The target is a rhodanese-like domain-containing protein from Cytophagales, and the sequence used here may represent a single domain of it.

Target sequence: MKTIRFYFAFFLLLINIAAWAQDAPKNLNAQQAAQLLQTDKGIVVLDVRTPAEFQGGHLKNAVNIDYKAADFEQQLAKLDHSKPYLVHCAVGGRSTKTLPVLQKLGFQNVRHLDGGIQAWQQAGLPVVK

Starting minibinder, 63 residues: LKEAKEAFKKASKAKFEEVQKFAKENIDNDEAQELAAEINQENIAYQQKMNKLFEKLEKLEQQ

Here is the predicted structure of the unmutated complex.
Amino acid sequence: MKTIRFYFAFFLLLINIAAWAQDAPKNLNAQQAAQLLQTDKGIVVLDVRTPAEFQGGHLKNAVNIDYKAADFEQQLAKLDHSKPYLVHCAVGGRSTKTLPVLQKLGFQNVRHLDGGIQAWQQAGLPVVK
Amino acid sequence: LKEAKEAFKKASKAKFEEVQKFAKENIDNDEAQELAAEINQENIAYQQKMNKLFEKLEKLEQQ
């Protein structure tokens, strides 16, 4: 009885730690995002623009999942939720709407690029094709 | 030539910030998002073209 109560209280504490580890997405400007990507090579850049927009230029090593796709949430669900992500679109609208979907799916570490790839390009930062 | 380039850069930044402010204030309006992205895309393309032309003029000035 006492050992079961201890494990139950410890288990409840672990559940709260896991829920607390789902931090609200941090909104980064282009300079902060560039510095982050330079220092943490494990971050996955998630570009939620259309394929046509992506082919026109994107952040190096970005993964493209189209926000407008009928199976958008199903595609997000297949990603490794334990990895750190930097999420963006063109100007920030689609990617902002993506943030609550990622939180619902249990993504552990999500950051947002404020103003999207256009803020990135306005800051003079490079894109690739 | 340097002053012209810096004035162009400052004006371009101000225009971009105005359009981004409008986009943020209309985040749930898909048409507003698409138009903001189109305006910024054209402005970024124009900036890149102008920057290349300024670079060419700067090289001629160094001759």

The site on the target combines helical residues (Glu53, Gly93, Arg94, Thr96, Lys97, Ile117, Gln118, Ala119, Gln121 and Gln122) with loop residues (Arg49, Lys68, Ala90, Val91, Gly92, Asp114 and Gly115). The binder meets it with two helices and the loop between them. All structures and binding effects described here are computed, and none is measured. Each trial is compared with the reference, the best design so far, which is initially the starting design. Mutations are always in the binder.

## Trial 1: positions 36 and 37

Helix 2 receives phenylalanine in place of Ala36 and glutamine in place of Ala37. Ala36 grazes target Val91 and Gln118, and the Ala37 backbone hydrogen-bonds to Gln118. The predicted effect is strongly negative. No reliable complex emerges, possibly because one or both larger side chains crowd a closely approaching helix.

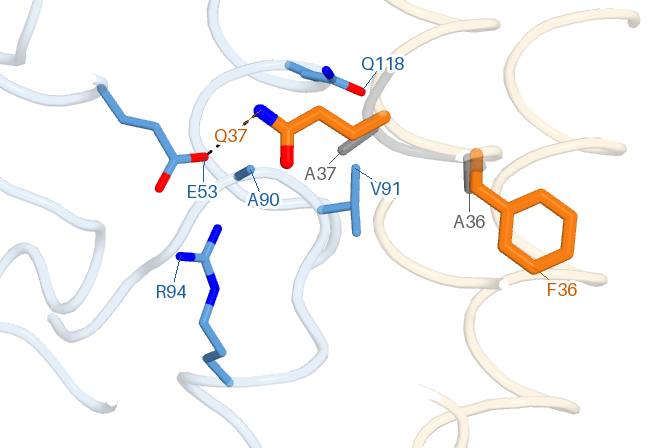
Phenylalanine in place of Ala36 and glutamine in place of Ala37 (old side chains gray, new orange), with target residues including Val91 and Gln118 in blue. Throughout, dashed lines are the polar contacts of just the one model drawn; only those that persist from model to model count as bonds in the text.

## Trial 2: positions 16 and 27

The mutations are leucine in place of Phe16 in helix 1 and valine in place of Ile27 in the loop. Phe16 rests against target Gln118, Ala119 and Gln122, and Ile27 against Gly93 and Thr96. Predicted affinity is much lower, and the binder's placement is uncertain. Both side chains shrink, so lost packing is a plausible cause.

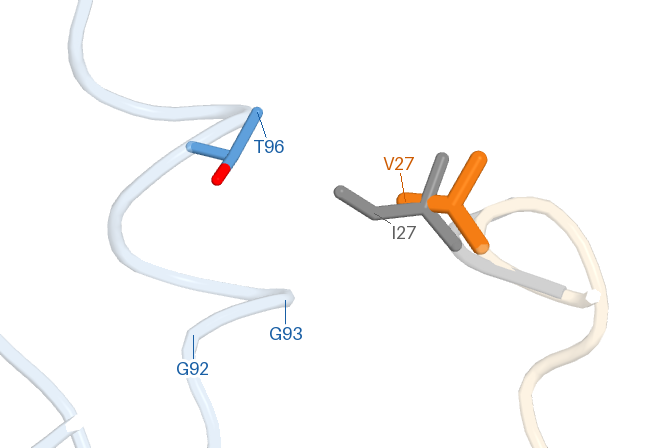
Valine in place of Ile27, overlaid on the reference pose beside target Gly92, Gly93 and Thr96.

## Trial 3: positions 28 and 41

This trial puts glutamate in place of Asp28 in the loop and tyrosine in place of Gln41 in helix 2. The old residues only brush target Lys97 and Gln118, respectively. The pair is predicted to be helpful, and the variant becomes the reference.

The new residues make the same marginal contacts. Elsewhere, binder Gln20 gains packing against target Gly115, Ile27 trades target Gly93 for Lys97, and Asn40 loses its hydrogen bond and packing with target Gln118. The binder may settle differently, but these contacts do not clearly explain the gain.

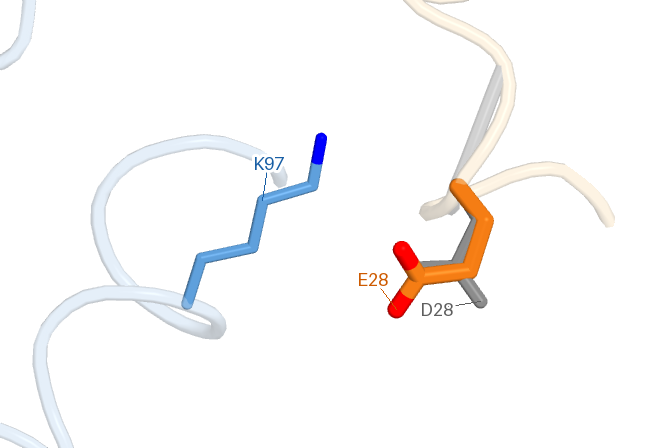
Glutamate in place of Asp28, beside target Lys97.

## Trial 4: positions 20, 27 and 34

The variant carries asparagine in place of Gln20, methionine in place of Ile27 and lysine in place of Glu34. Gln20 in helix 1 hydrogen-bonds to the target's Gly115 backbone, Ile27 lies against Thr96 and Lys97, and Glu34 in helix 2 forms a salt bridge with Lys68. Together they are predicted to be very harmful, leaving no dependable binding mode. A lysine facing target Lys68 probably causes repulsion, although the other mutations may contribute.

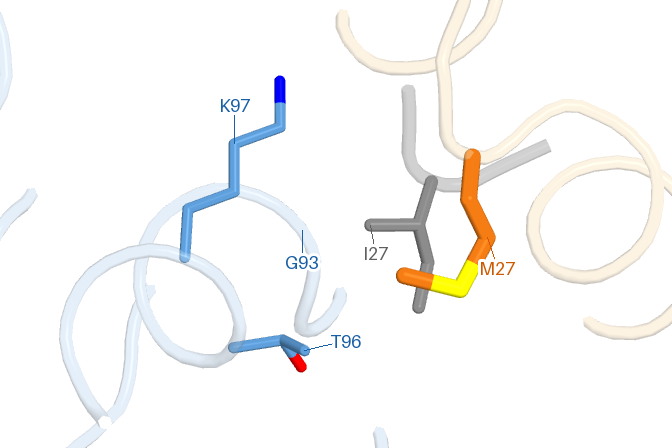
Methionine in place of Ile27, overlaid on the reference pose beside target Gly93, Thr96 and Lys97.

## Trial 5: positions 13 and 24

Helix 1 takes asparagine in place of Lys13, which skims target Gln122, and arginine in place of Lys24, which forms a salt bridge with target Asp114. The pair is predicted to be harmless but brings no clear gain, so the reference stands. Asn13 remains peripheral, and Arg24 only just reaches Asp114, suggesting that this bridge is dispensable here.

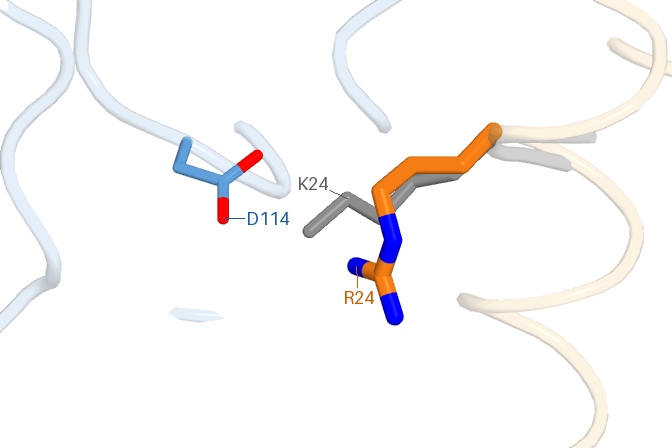
Arginine in place of Lys24, beside target Asp114.

## Trial 6: positions 28 and 37

Aspartate in place of Glu28 restores the starting loop residue, alongside glutamate in place of Ala37. Glu28 lightly touches target Lys97, while the Ala37 backbone bonds to target Gln118. Predicted affinity is far lower, with no well-defined complex. Because the starting design docks with Asp28, the added bulk or charge at position 37 is the likelier cause.

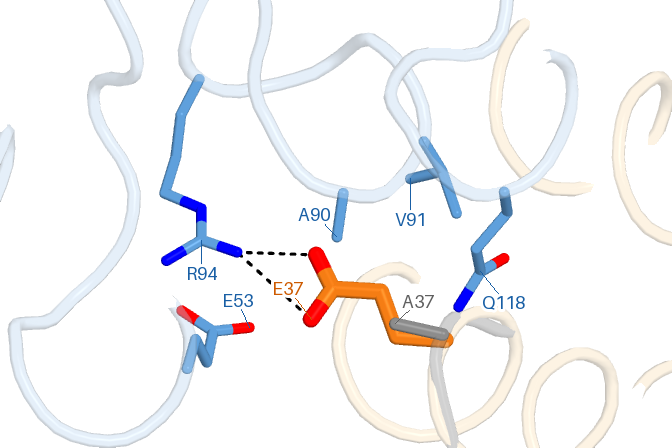
Glutamate in place of Ala37, with target Glu53, Ala90, Val91, Arg94 and Gln118.

## Trial 7: positions 27 and 33

The binder receives tryptophan in place of Ile27 and aspartate in place of Gln33. Ile27 lies against target Thr96 and Lys97 and bonds to the latter through its backbone. Gln33, in helix 2, hydrogen-bonds to the target's Gly93 backbone. The predicted effect is positive, and both mutations are carried forward.

Trp27 keeps the packing, while the backbone bond to Lys97 passes to binder Glu28. Asp33 retains the Gly93 bond and adds a salt bridge with target Arg94. Further along, binder Tyr41 now hydrogen-bonds to target Arg49 and Glu53. Better charge pairing and a broad ring against the Thr96 and Lys97 side chains may both help, but their shares cannot be separated.

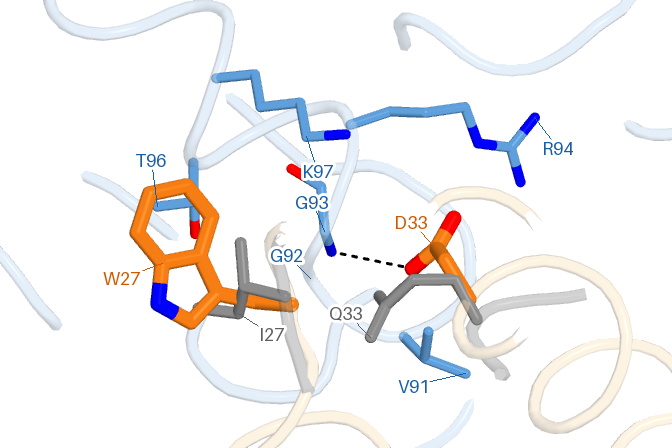
Tryptophan in place of Ile27 and aspartate in place of Gln33, with target Gly93, Arg94, Thr96 and Lys97.

## Trial 8: positions 17, 34 and 44

The mutations are aspartate in place of Glu17, aspartate in place of Glu34 and leucine in place of Ile44. Glu17 in helix 1 has no persistent target partner, Glu34 pairs with target Lys68, and Ile44 in helix 2 sits against target Gln118 and Gln121. Predicted affinity is higher, and all three enter the reference.

Asp17 also lacks a steady partner, Asp34 preserves the salt bridge, and Leu44 extends its packing to target Gln122. Leucine's different branching may fit this glutamine-rich surface better, though it is not tested alone.

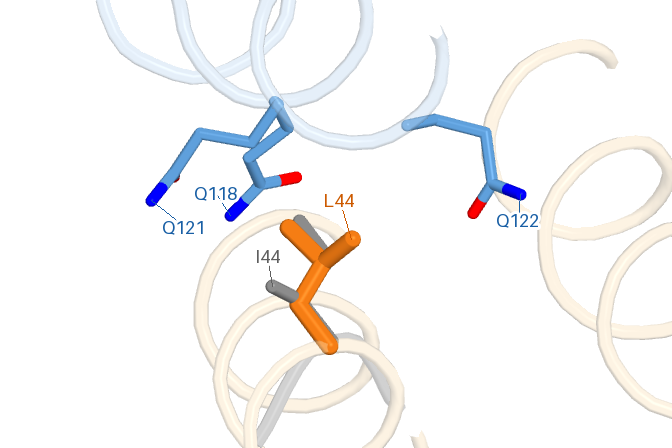
Leucine in place of Ile44, with target Gln118, Gln121 and Gln122.

## Trial 9: positions 24 and 36

This trial combines arginine in place of Lys24, the partner of target Asp114, with leucine in place of Ala36, which grazes target Val91 and Gln118. The combination is predicted to be very harmful. Arg24 keeps the salt bridge, but Leu36 finds no stable contact, and binder Tyr41 loses its hold on target Arg49 and Glu53. Since Arg24 is tolerated in trial 5, the leucine is the likelier cause, perhaps by displacing helix 2.

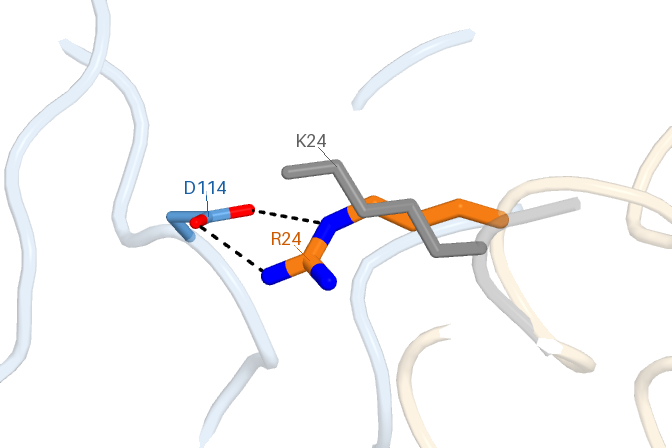
Arginine in place of Lys24, shown with target Asp114.

## Trial 10: positions 36 and 47

Helix 2 takes glutamate in place of Ala36, near target Val91 and Gln118, and lysine in place of Gln47, which hydrogen-bonds to target Gln122. The predicted effect is strongly negative, and the binder cannot be placed reliably. A charged group in a tight space, or loss of the Gln122 bond, could be responsible.

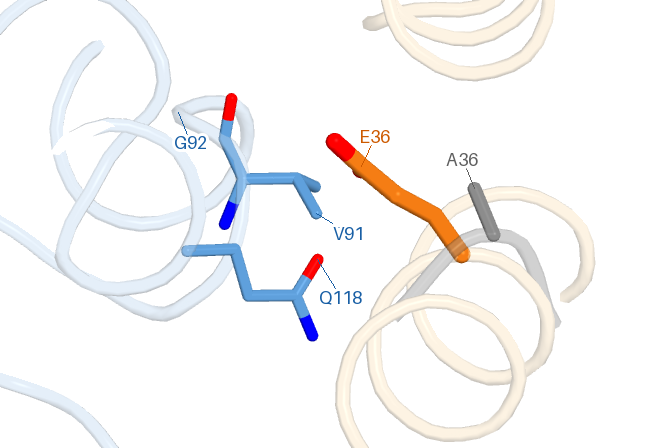
Glutamate in place of Ala36, overlaid on the reference pose beside target Val91, Gly92 and Gln118.

## Trial 11: positions 20 and 27

The variant has tryptophan in place of Gln20 and tyrosine in place of Trp27. Gln20 bonds to and rests against target Gly115, while Trp27 covers target Thr96 and Lys97. Predicted affinity is much lower, with no convincing docked arrangement. A bulky ring probably cannot reproduce glutamine's fit against the backbone, and the tyrosine's part is unresolved.

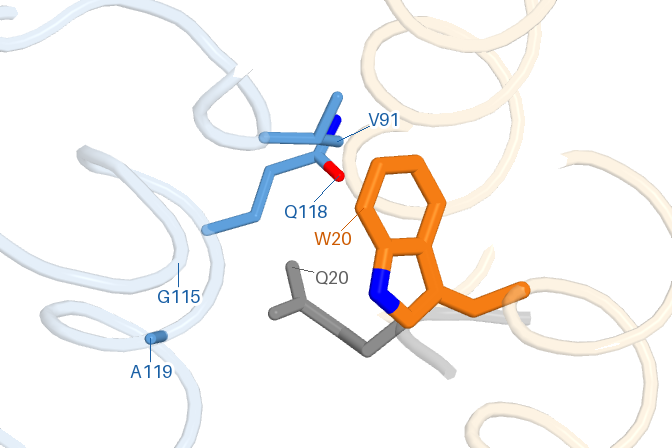
Tryptophan in place of Gln20, overlaid on the reference pose beside target Val91, Gly115, Gln118 and Ala119.

## Trial 12: positions 34, 36 and 47

Helix 2 receives glutamate in place of Asp34, arginine in place of Ala36 and histidine in place of Gln47. Asp34 pairs with target Lys68, Ala36 brushes Val91 and Gln118, and Gln47 bonds to Gln122. The set is predicted to be very harmful and yields no trustworthy complex. Glu34 makes the salt bridge in earlier references, so suspicion falls on the large arginine or the histidine.

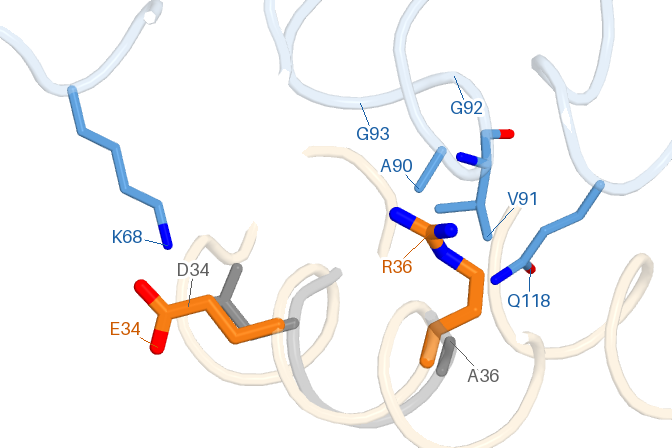
Arginine in place of Ala36 and glutamate in place of Asp34, overlaid on the reference pose with target Lys68, Val91 and Gln118.

## Trial 13: positions 20 and 41

Asparagine in place of Gln20, the partner of target Gly115, accompanies aspartate in place of Tyr41. Tyr41 hydrogen-bonds to target Arg49 and Glu53 and lies against Glu53, Ala90 and Gln118. Predicted affinity is far lower, and the binding mode is undefined. Aspartate removes the ring and may repel Glu53, while asparagine may be too short to reach Gly115.

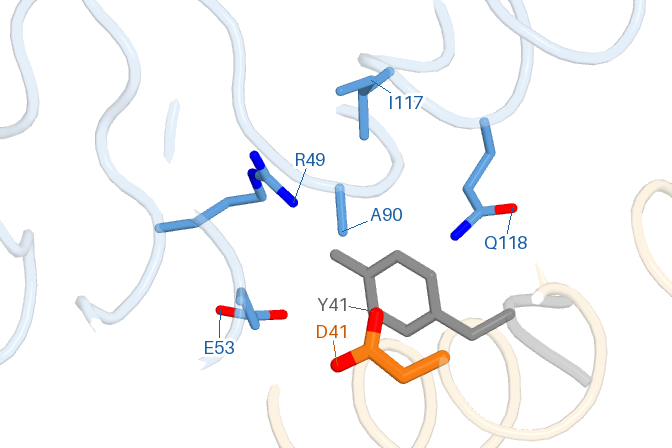
Aspartate in place of Tyr41, with target Arg49, Glu53, Ala90, Ile117 and Gln118.

## Trial 14: positions 20, 33 and 36

The mutations are asparagine in place of Gln20, tyrosine in place of Asp33 and tryptophan in place of Ala36. Gln20 engages target Gly115, Asp33 engages Gly93 and Arg94, and Ala36 skims Val91 and Gln118. The predicted effect is strongly negative, with no reliable placement. Loss of the charge facing Arg94, crowding by the rings and a shorter reach at position 20 are all plausible causes.

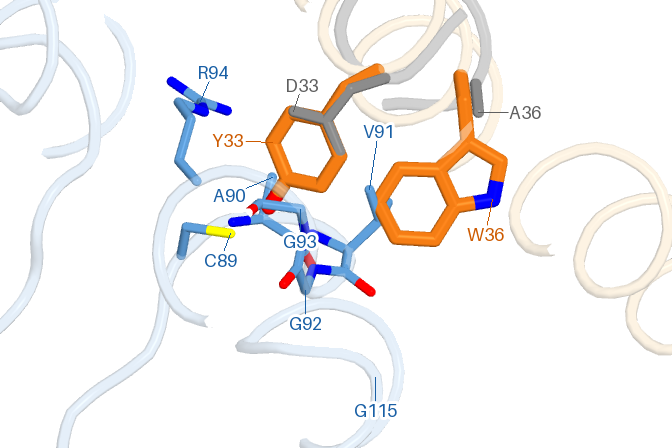
Tyrosine in place of Asp33 and tryptophan in place of Ala36, overlaid on the reference pose with target Val91, Gly93, Arg94 and Gly115.

## Trial 15: positions 37 and 41

This trial puts lysine in place of Ala37, whose backbone bonds to target Gln118, and tryptophan in place of Tyr41, which bonds to target Arg49 and Glu53. The pair is predicted to be very harmful.

Lys37 keeps the backbone bond, forms a salt bridge with Glu53 and lies against target Ala90 and Val91, but it approaches the like charge of target Arg94. Trp41 rests on target Ile117, Gln118 and Gln121 without tyrosine's hydrogen bonds. Binder Trp27 shifts from target Lys97 to Gly92 and Gly93, and Asp34 loses target Lys68. The new contacts apparently do not repay the repulsion and rearrangement.

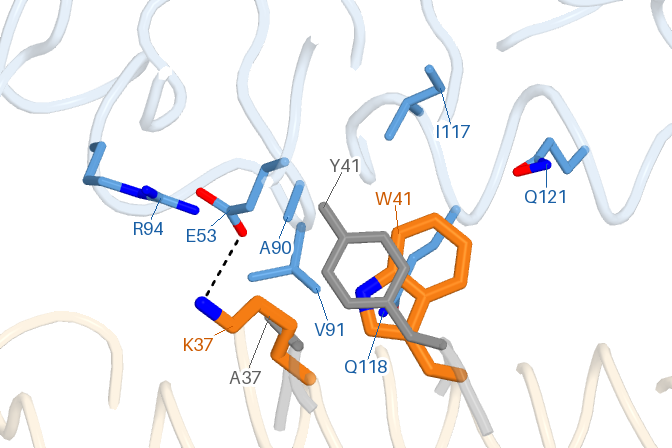
Lysine in place of Ala37 and tryptophan in place of Tyr41, with target Glu53, Arg94, Ile117, Gln118 and Gln121.

## Trial 16: positions 16, 29 and 30

The variant carries valine in place of Phe16, tryptophan in place of Asn29 and asparagine in place of Asp30. Phe16 covers target Gln118, Ala119 and Gln122. Asn29 in the loop grazes target Lys97, with which Asp30 in helix 2 forms a salt bridge. Predicted affinity is much lower, and no dependable complex forms. Reduced packing and the missing charge are likely contributors, while the tryptophan's role is unknown.

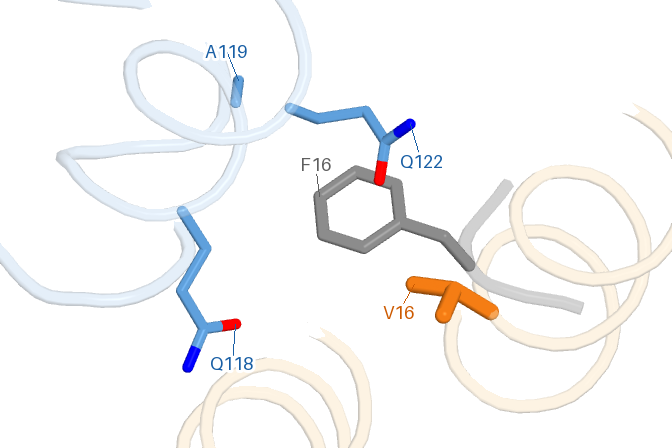
Valine in place of Phe16, overlaid on the reference pose beside target Gln118, Ala119 and Gln122.

## Trial 17: positions 28 and 41

The binder takes leucine in place of Glu28, whose backbone bonds to target Lys97, and phenylalanine in place of Tyr41, the partner of target Arg49 and Glu53. The predicted effect is strongly negative, leaving the docking uncertain. Phenylalanine lacks only tyrosine's hydroxyl, which suggests that its hydrogen bonds matter, although leucine may also disturb the loop.

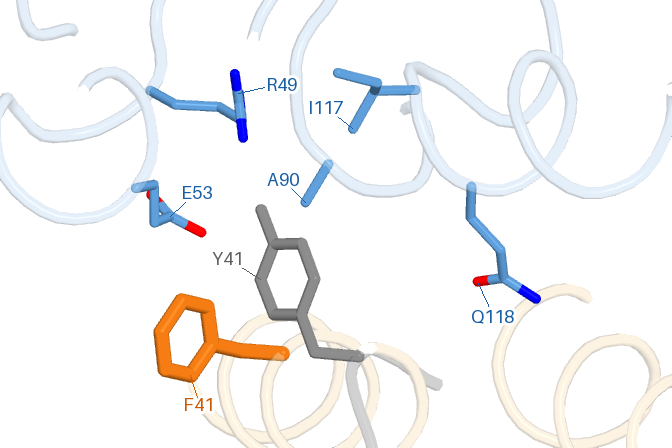
Phenylalanine in place of Tyr41, with target Arg49, Glu53, Ala90, Ile117 and Gln118.

## Trial 18: positions 16 and 44

Serine in place of Phe16 is combined with phenylalanine in place of Leu44. Both old residues lie against target Gln118 and Gln122, with Phe16 also touching Ala119 and Leu44 touching Gln121. These mutations are predicted to be very harmful, and no clear binding mode remains. Serine probably leaves a gap that a ring at position 44 cannot fill, and that ring may itself crowd the target helix.

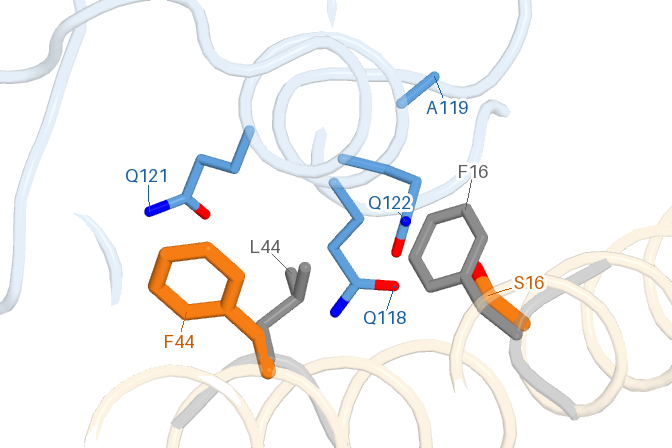
Serine in place of Phe16 and phenylalanine in place of Leu44, overlaid on the reference pose with target Gln118, Ala119, Gln121 and Gln122.

## The resulting design

The best design overall is the reference established in trial 8: LKEAKEAFKKASKAKFDEVQKFAKENWENDEADDLAAEINYENLAYQQKMNKLFEKLEKLEQQ

It carries Glu28 and Tyr41 from trial 3, Trp27 and Asp33 from trial 7, and Asp17, Asp34 and Leu44 from trial 8. Its interface is modelled with confidence, and its predicted affinity is far higher than that of the starting design.

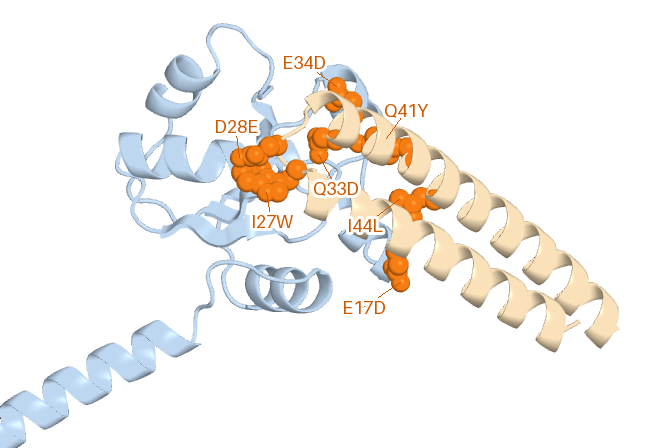
The whole final complex, with the target pale blue, the binder pale orange and side chains that differ from the start as orange spheres.

## What the target wants from a binder

Because mutations are always tested in groups, individual preferences are inferences. The predictions favor acidic residues at binder positions 30, 33 and 34, facing target Lys97, Arg94 and Lys68. They favor hydrophobic packing from Phe16 and Leu44 on the target helix spanning Gln118 to Gln122, and from Trp27 on target Thr96 and Lys97. The preferred hydrogen-bonding side chains are Tyr41 for target Arg49 and Glu53, Gln20 for the target's Gly115 backbone, and Gln47 for target Gln122. The salt bridge from binder position 24 appears less important.

Binder positions 36 and 37 are best kept as alanine, since every variant that enlarges either is predicted to be much worse. The predictions also disfavor designs that shrink Phe16, replace Gln20 or Tyr41, or remove or reverse the negative charges at the start of helix 2.